Interface mutations in a nanobody against a DnaA C-terminal domain-containing protein

The target was a Sphingomonadaceae protein containing a C-terminal domain of the kind found in the chromosomal replication initiator DnaA. The site spanned several helices and neighbouring loops, where nonpolar side chains lay among charged ones.

Target sequence: MDDLFPTQQIDRYASPQSLAEVTRAPVEVCKLIFEMGGCREGVEIIRSNARDMIVCEQRHAISWVARNYIGATFEQIGRALNLDHSVIVRSYARARLLRKMDPDFVDMSDRLSASVRRGTVQRTAARRGRL

Starting nanobody sequence: QVQLQESGGGLVQPGGSLRLSCAASGRTSNIYYMSWFRQAPGKEREFVAVAFWRGGSTFYADSVQGRFTVSRDDAKNTVYLQMNSLKPEDTAVYYCAIALLRGYFIESFYWGQGTQVTVSS

Predicted structure:
Amino acid sequence: MDDLFPTQQIDRYASPQSLAEVTRAPVEVCKLIFEMGGCREGVEIIRSNARDMIVCEQRHAISWVARNYIGATFEQIGRALNLDHSVIVRSYARARLLRKMDPDFVDMSDRLSASVRRGTVQRTAARRGRL
Amino acid sequence: QVQLQESGGGLVQPGGSLRLSCAASGRTSNIYYMSWFRQAPGKEREFVAVAFWRGGSTFYADSVQGRFTVSRDDAKNTVYLQMNSLKPEDTAVYYCAIALLRGYFIESFYWGQGTQVTVSS
């Protein structure tokens, strides 16, 4: 009886928390996906098998930021993005190349990494506000 | 500043076909994609299909793969949904959506008002 209701009705696209629960990926990685997708419908496209160049570059940036600024494993990132971890390895490598060669990709990935650091700074500032 | 107008909905028998159209007007520079979603009574809105503008690729929900075809007319900023082999479970209000980019981030996202598709004998 208990198994009838647990996770089957969870809308994985309702929030980063919902996505993290169903994928067992870090919530911080799921927040990156929501940041890039803009809304739950955009998140669905990022997690799809769509091969549009911009969608692929968004996945590359998410993978790079998740690895470098969150410390997520390639398997955790793969669960969040609905991709095999070997694809994430290639996405990470591609992001490193794009960061050397494409200023627009650098701007995108810097903006995305800043959202992680803002969360860290906000938590640190809140604790310091006690001081 | 984008308006979406869907058309082509109606009543059709199981196994039949319909073609939906969605025209975007207003400030439509830098379209990322146009897409179709649907909402059956008592259910959440769900993805159906997407047509990406710059690469020309398409993508479909599993439930419609092989039966539905999305296409576009770039000159008219219009997306189409050809729906074949319709089933009663395809009954829903179908919504068109458009996503506009600024850089790599979605700047804005607009919905149409929807068009009813009813599959019933």

Residues were numbered sequentially along each chain, not by an antibody scheme. All structures were computational predictions, and outcomes were calculated from their interfaces rather than measured. Each variant was made by mutating the working design, meaning the best binder up to that point, and was compared with it.

1. The CDR3 mutation p.Ser108Asp was predicted to bind worse and was not kept. Neither serine nor aspartate held a consistent contact with the target, so the contacts did not explain the cost of adding a negative charge here.

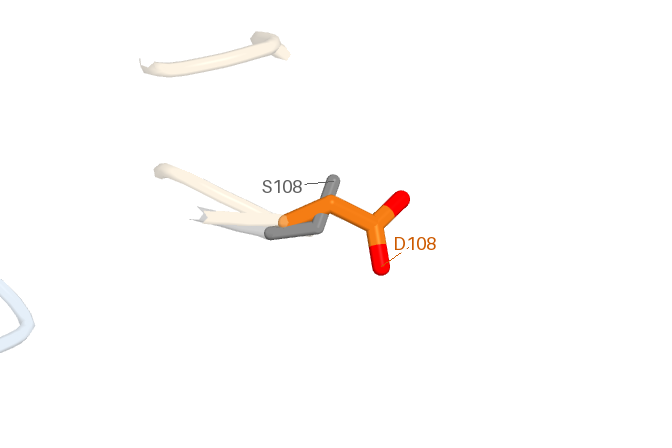
The binder's p.Ser108Asp, with the old side chain gray and the new one orange; target residues, blue in close-ups, are too distant to be drawn. The close-ups each come from a single predicted structure, whose polar contacts are dashed; some don't hold up in repeat predictions, and the text doesn't count them.

2. With p.Ser57Asn in CDR2, the nanobody was predicted to bind worse, and serine stayed. Serine had only grazed target Asp52, and the variant could not be placed reliably on the target. The larger amide may have fitted poorly there, although no contacts were available to confirm this.

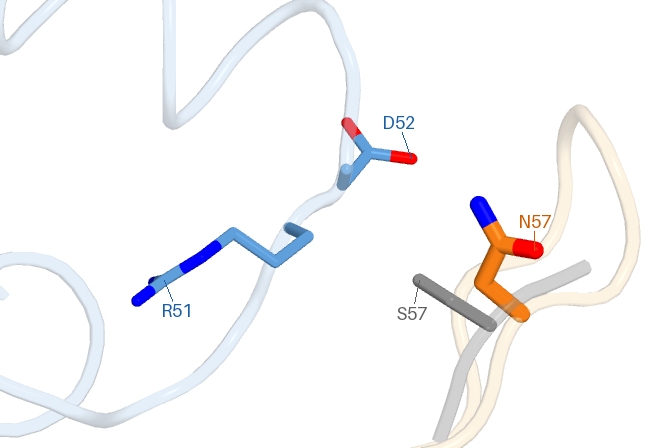
The binder's p.Ser57Asn beside target Arg51 and Asp52.

3. The variant p.Ile106Val, in CDR3, was predicted to bind better and became the working design. Valine preserved isoleucine's contact with target Gly37 and added a backbone-to-backbone hydrogen bond with target Met36. A branched side chain shorter by one carbon plausibly let the two main chains approach closely enough to pair.

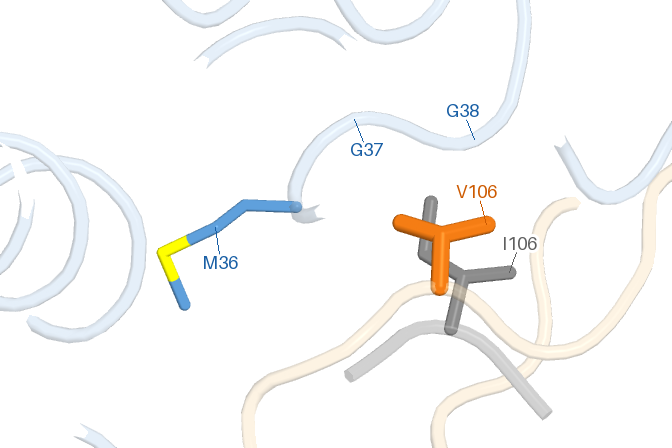
The binder's p.Ile106Val with target Met36, Gly37 and Gly38.

4. The CDR3 mutation p.Leu101Ile gave a design that was predicted to bind better, and it was carried forward. Both isomers rested against target Ile54, so no new contact accounted for the gain. Branching nearer the backbone may have improved the nonpolar fit or steadied the loop.

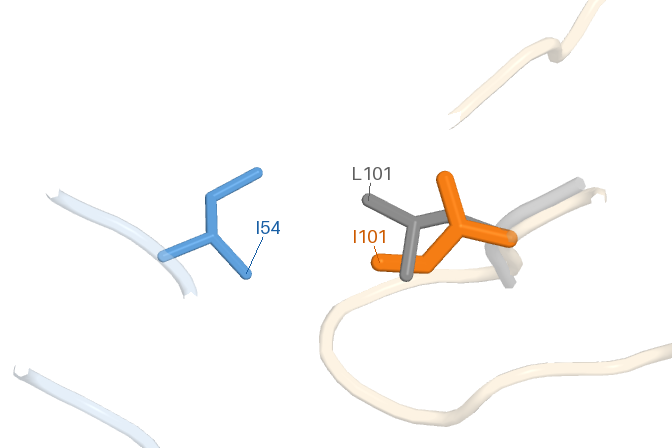
The binder's p.Leu101Ile next to target Ile54.

5. Carrying p.Phe105Arg in CDR3, the nanobody was predicted to bind far worse, and the mutation was dropped. Phenylalanine had nestled among target Glu35, Met36, Met108, Arg111 and Leu112, whereas the arginine variant had no dependable placement. The methionines and leucine probably favored a nonpolar ring, and target Arg111 may have repelled the new positive charge.

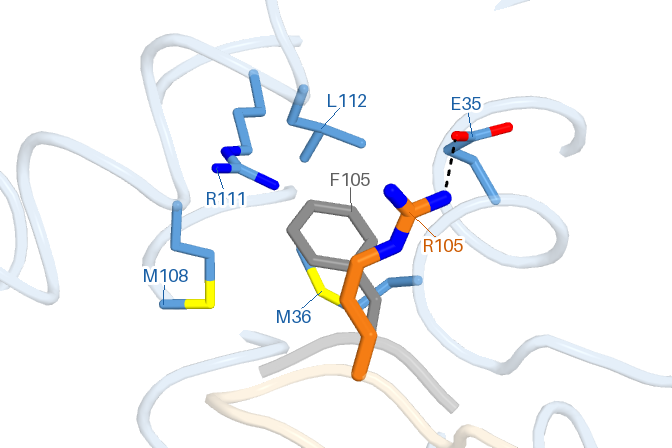
The binder's p.Phe105Arg among target Glu35, Met36, Met108, Arg111 and Leu112.

6. The CDR2 variant p.Phe52His was predicted to bind far worse and was set aside. The phenyl ring had lain against target Ile45, Ala50, Asp52 and Val55; with histidine, the binder's position became uncertain. Although aromatic, histidine is smaller and more polar, which likely suited this mostly hydrophobic patch poorly.

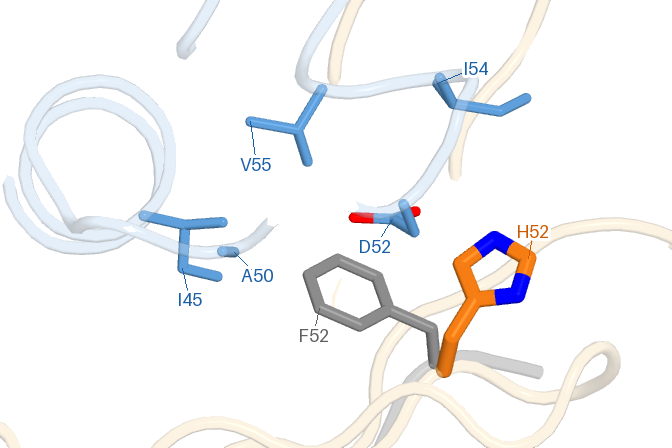
The binder's p.Phe52His with target Ile45, Ala50, Asp52, Ile54 and Val55.

7. After p.Tyr32Arg in CDR1, the design was predicted to bind far worse, and the mutation was not retained. Tyrosine had contacted target Ile54 and hydrogen-bonded to target Gln58 and the backbone of target Val55. No trustworthy arrangement emerged for the variant, leaving open whether losing tyrosine or introducing a long, charged side chain was responsible.

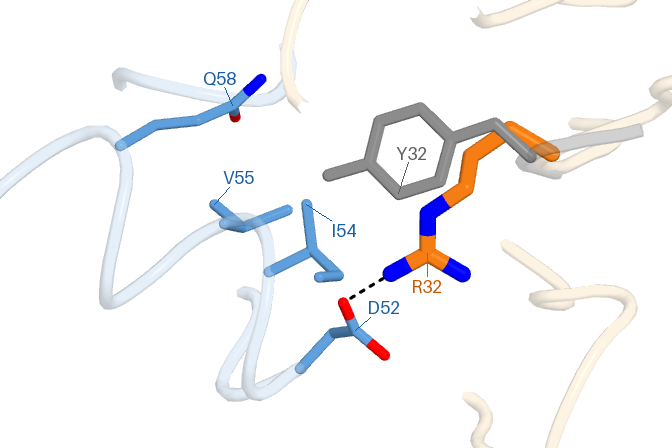
The binder's p.Tyr32Arg near target Asp52, Ile54, Val55 and Gln58.

8. The combination p.Tyr32Gly + p.Tyr104Phe, in CDR1 and CDR3, was predicted to bind better and became the working design. Gly32 gave up tyrosine's hydrogen bonds and merely brushed target Ile54. Phe104 lost the hydrogen bond to target Glu57 and the contact with target Asp104, but reached target Met53. It still lay against target Ile54, Glu57 and Met108 and kept a backbone hydrogen bond to target Gln58. Elsewhere, binder Ser57 gained a hydrogen bond to target Asp52, while binder Val50 lost touch with target Ile45. This variant alone could not assign the gain to either mutation.

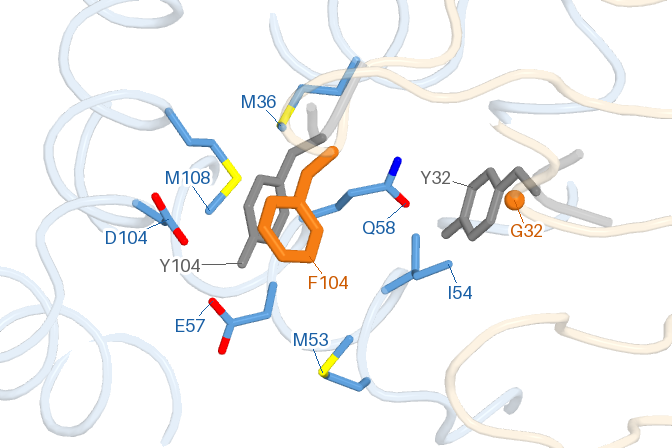
The binder's p.Tyr32Gly + p.Tyr104Phe with target Met36, Met53, Ile54, Glu57, Gln58, Asp104 and Met108.

9. The CDR3 reversion p.Phe104Tyr was predicted to bind about as well, so phenylalanine stayed. Tyrosine kept the contacts with target Ile54, Glu57, Met108 and Gln58, lost target Met53, and did not recover its hydrogen bond to Glu57. The hydroxyl thus seemed dispensable, pointing to p.Tyr32Gly as the likelier source of the preceding gain. Removing bulk there may have let the neighbouring loops settle more favorably.

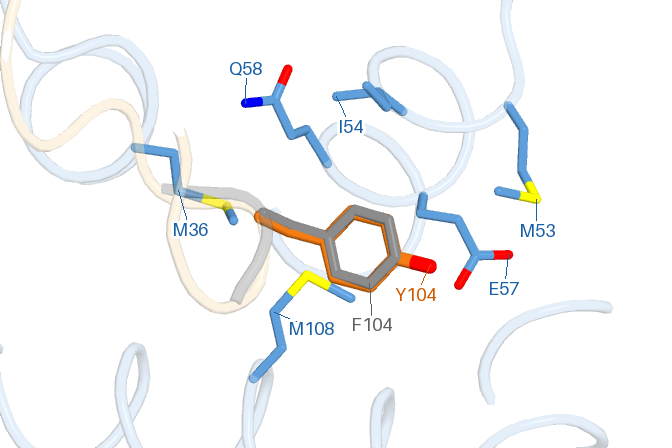
The binder's p.Phe104Tyr with target Met36, Met53, Ile54, Glu57, Gln58 and Met108.

10. With p.Phe105Glu + p.Val106Asn in CDR3, the nanobody was predicted to bind far worse, and neither mutation was kept. The original pair had filled the target pocket around Met36, Met108 and Leu112, covered target Gly37 and bonded to the Met36 backbone. The variant could not be positioned with confidence. Polar groups were probably costly to bury here, but the two effects were not separable.

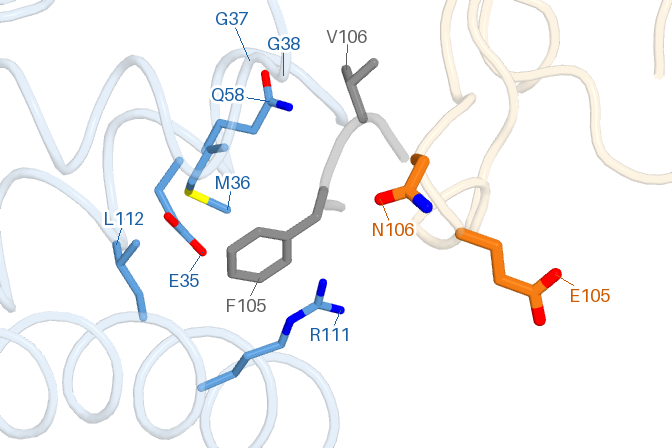
The binder's p.Phe105Glu + p.Val106Asn, overlaid on the working design's pose, with target Glu35, Met36, Gly37, Gly38, Gln58, Arg111 and Leu112.

11. The CDR2 mutation p.Gly55His left predicted binding essentially unchanged and was not adopted. Glycine had skimmed target Asp52, while histidine leaned on target Met53, and binder Val50 regained target Ile45. The position evidently had room for a ring, but the added contacts brought no net benefit.

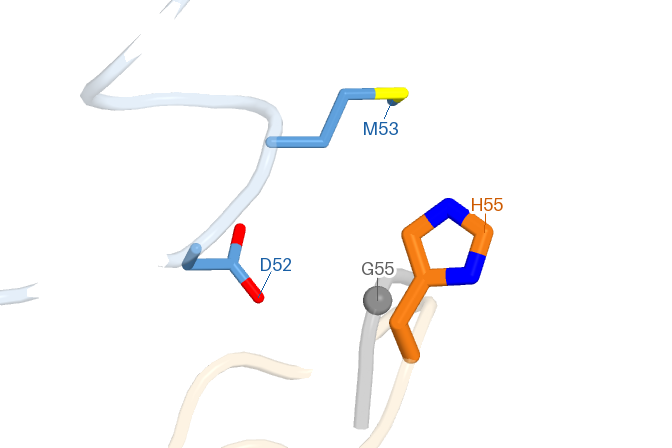
The binder's p.Gly55His beside target Asp52 and Met53.

12. The pair p.Ser57Arg + p.Phe109Lys, in CDR2 and CDR3, was predicted to bind far worse and was discarded. Arg57 lost serine's hydrogen bond to target Asp52 and made only glancing contact with target Arg51 and Asp52, forming no salt bridge. Lys109 met target Cys39 and Glu41, as phenylalanine had, and binder Phe59 traded target Ser48 for Arg51. Losing the hydrogen bond, the aromatic surface or both could have explained the decline, which placing positive charges near acidic residues did not offset.

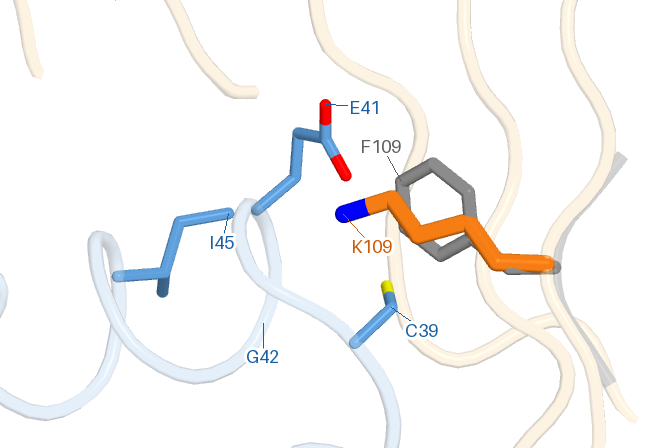
The binder's p.Phe109Lys with target Cys39, Glu41, Gly42 and Ile45.

13. A variant with p.Gly32Ala + p.Phe59Ile, in CDR1 and CDR2, was predicted to bind worse and was not carried forward. Alanine, like glycine, scarcely reached target Ile54. Phe59 had spread across the target loop of Ser48, Asn49 and Ala50, whereas isoleucine met only Ala50. Binder Val50 regained target Ile45, and binder Arg102 added a backbone hydrogen bond to target Arg111. Reduced loop coverage was a plausible cause, though a cost from alanine could not be excluded.

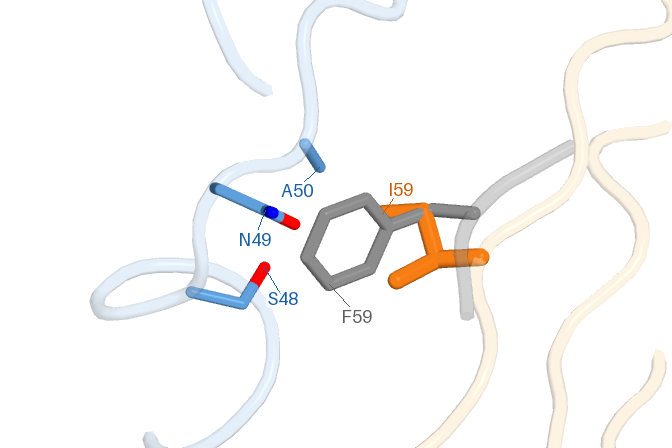
The binder's p.Phe59Ile alongside target Ser48, Asn49 and Ala50.

14. With p.Tyr33Phe in CDR1, the design was predicted to bind worse, so tyrosine remained. Both rings sat against target Ile45. Binder Val50 also reached Ile45, and binder framework residue Glu44 gained a salt bridge with target Arg40. These contacts did not explain why removing the hydroxyl was unfavorable.

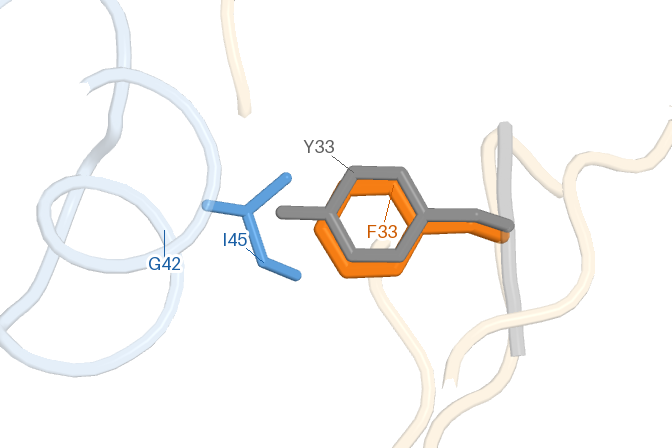
The binder's p.Tyr33Phe near target Gly42 and Ile45.

15. The CDR3 variant p.Phe105Tyr was predicted to bind much like the working design and did not replace it. Tyrosine kept the contacts with target Glu35, Met36, Met108, Arg111 and Leu112 and added hydrogen bonds to the target backbone at Met108 and Leu112. Those bonds may only have repaid the cost of taking the hydroxyl out of water.

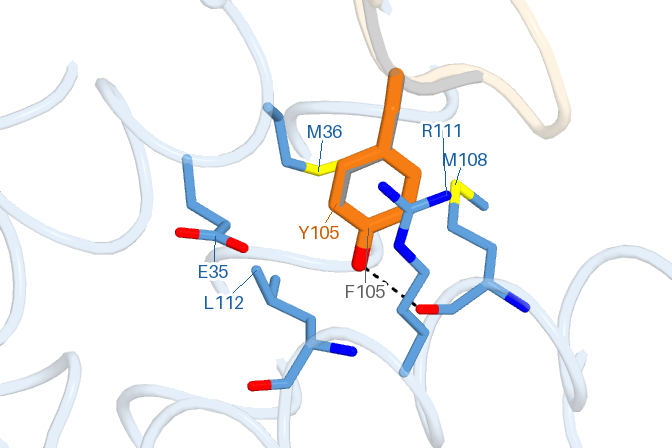
The binder's p.Phe105Tyr among target Glu35, Met36, Met108, Arg111 and Leu112.

16. At the same position, p.Phe105Asp was predicted to bind far worse and was rejected. Aspartate formed a salt bridge with target Arg111 but gave up the ring's packing in the pocket. Binder Val106 lost its hold on target Met36 and Gly37, binder Phe59 lost target Ser48, and binder Arg45 came near the like-charged target Arg40. Together with the other variants here, this suggested that aromatic filling mattered more than charge pairing.

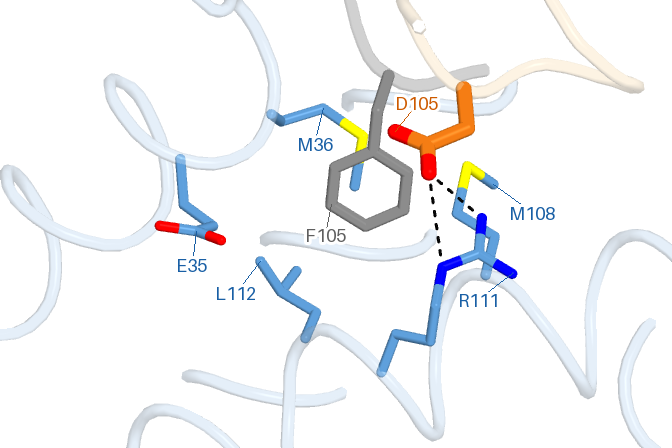
The binder's p.Phe105Asp with target Glu35, Met36, Met108, Arg111 and Leu112.

17. The CDR3 mutation p.Arg102Lys made no appreciable difference to predicted binding, and arginine was retained. Each residue only lightly touched target Arg111, consistent with a peripheral position where one long, basic side chain could stand in for another.

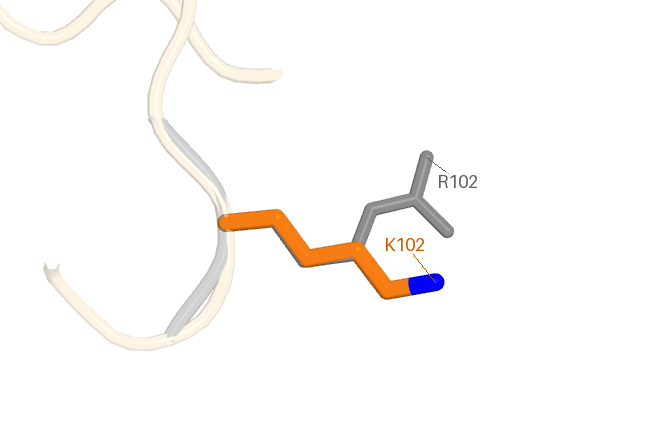
The binder's p.Arg102Lys, with no target residue near enough to be drawn.

18. Bearing p.Phe52Ser in CDR2, the nanobody was predicted to bind far worse, and phenylalanine stayed. Serine lost the ring's packing against target Ile45, Ala50, Asp52 and Val55 and only just reached target Asp52 and Ile54. The binder shifted: its Phe37 moved from target Glu41 to Ile45, its Tyr33 met target Ile54, and its Glu44 formed a salt bridge with target Arg12. Binder Ser57 lost its hydrogen bond to target Asp52, and binder Phe59 left target Ser48. Like the histidine result, this implied that a large hydrophobic ring anchored CDR2.

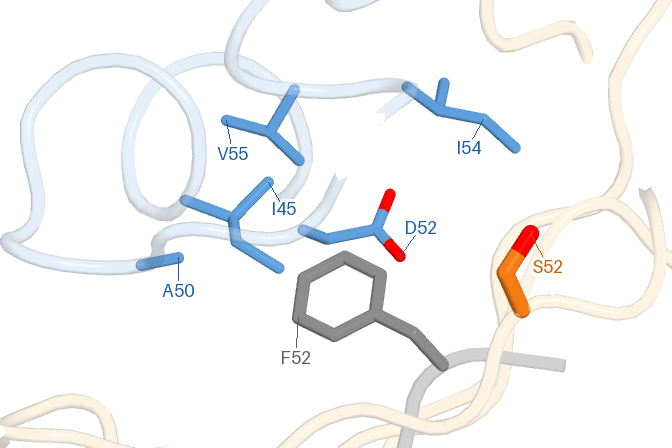
The binder's p.Phe52Ser with target Ile45, Ala50, Asp52, Ile54 and Val55.

The best design overall was variant 8, which carried p.Tyr32Gly + p.Leu101Ile + p.Tyr104Phe + p.Ile106Val. It was predicted to bind far better than the starting nanobody, and its interface was modelled with confidence.

Final nanobody sequence: QVQLQESGGGLVQPGGSLRLSCAASGRTSNIGYMSWFRQAPGKEREFVAVAFWRGGSTFYADSVQGRFTVSRDDAKNTVYLQMNSLKPEDTAVYYCAIALIRGFFVESFYWGQGTQVTVSS

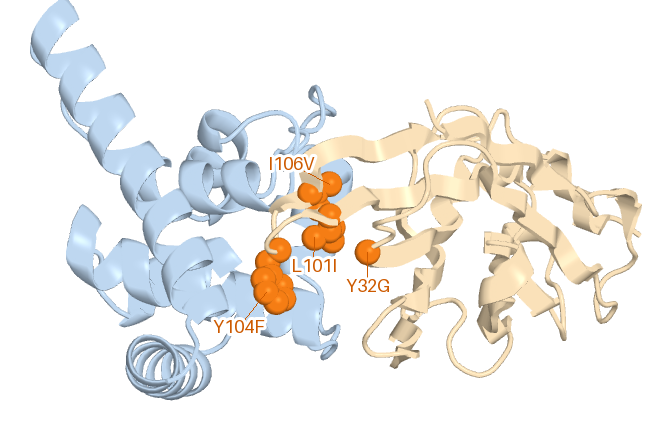
The whole final complex, with the target pale blue, the binder pale orange and the side chains that differ from the start as orange spheres.

Overall, the predictions favored a binder with two aromatic anchors: phenylalanine at position 52, against target Ile45, Ala50 and Val55, and phenylalanine or tyrosine at 105, among target Met36, Met108 and Leu112. Around these, they preferred binder Val106 paired with the target Met36 backbone, binder Ile101 against target Ile54 and, by inference, glycine at binder position 32. Either phenylalanine or tyrosine served at binder position 104, and the mutations tried at 55 and 102 were neutral.

The predictions also favored keeping binder Tyr33 over target Ile45, the small Ser57 beside target Asp52, and serine rather than aspartate at binder position 108. Binder Phe59 and Phe109 appeared worth preserving, although that evidence came only from paired mutations. The changes to avoid were a smaller, polar residue at binder position 52, a charge of either sign at 105 and arginine at 32. Close nonpolar fit was generally a better guide to predicted binding than an added side-chain hydrogen bond or salt bridge.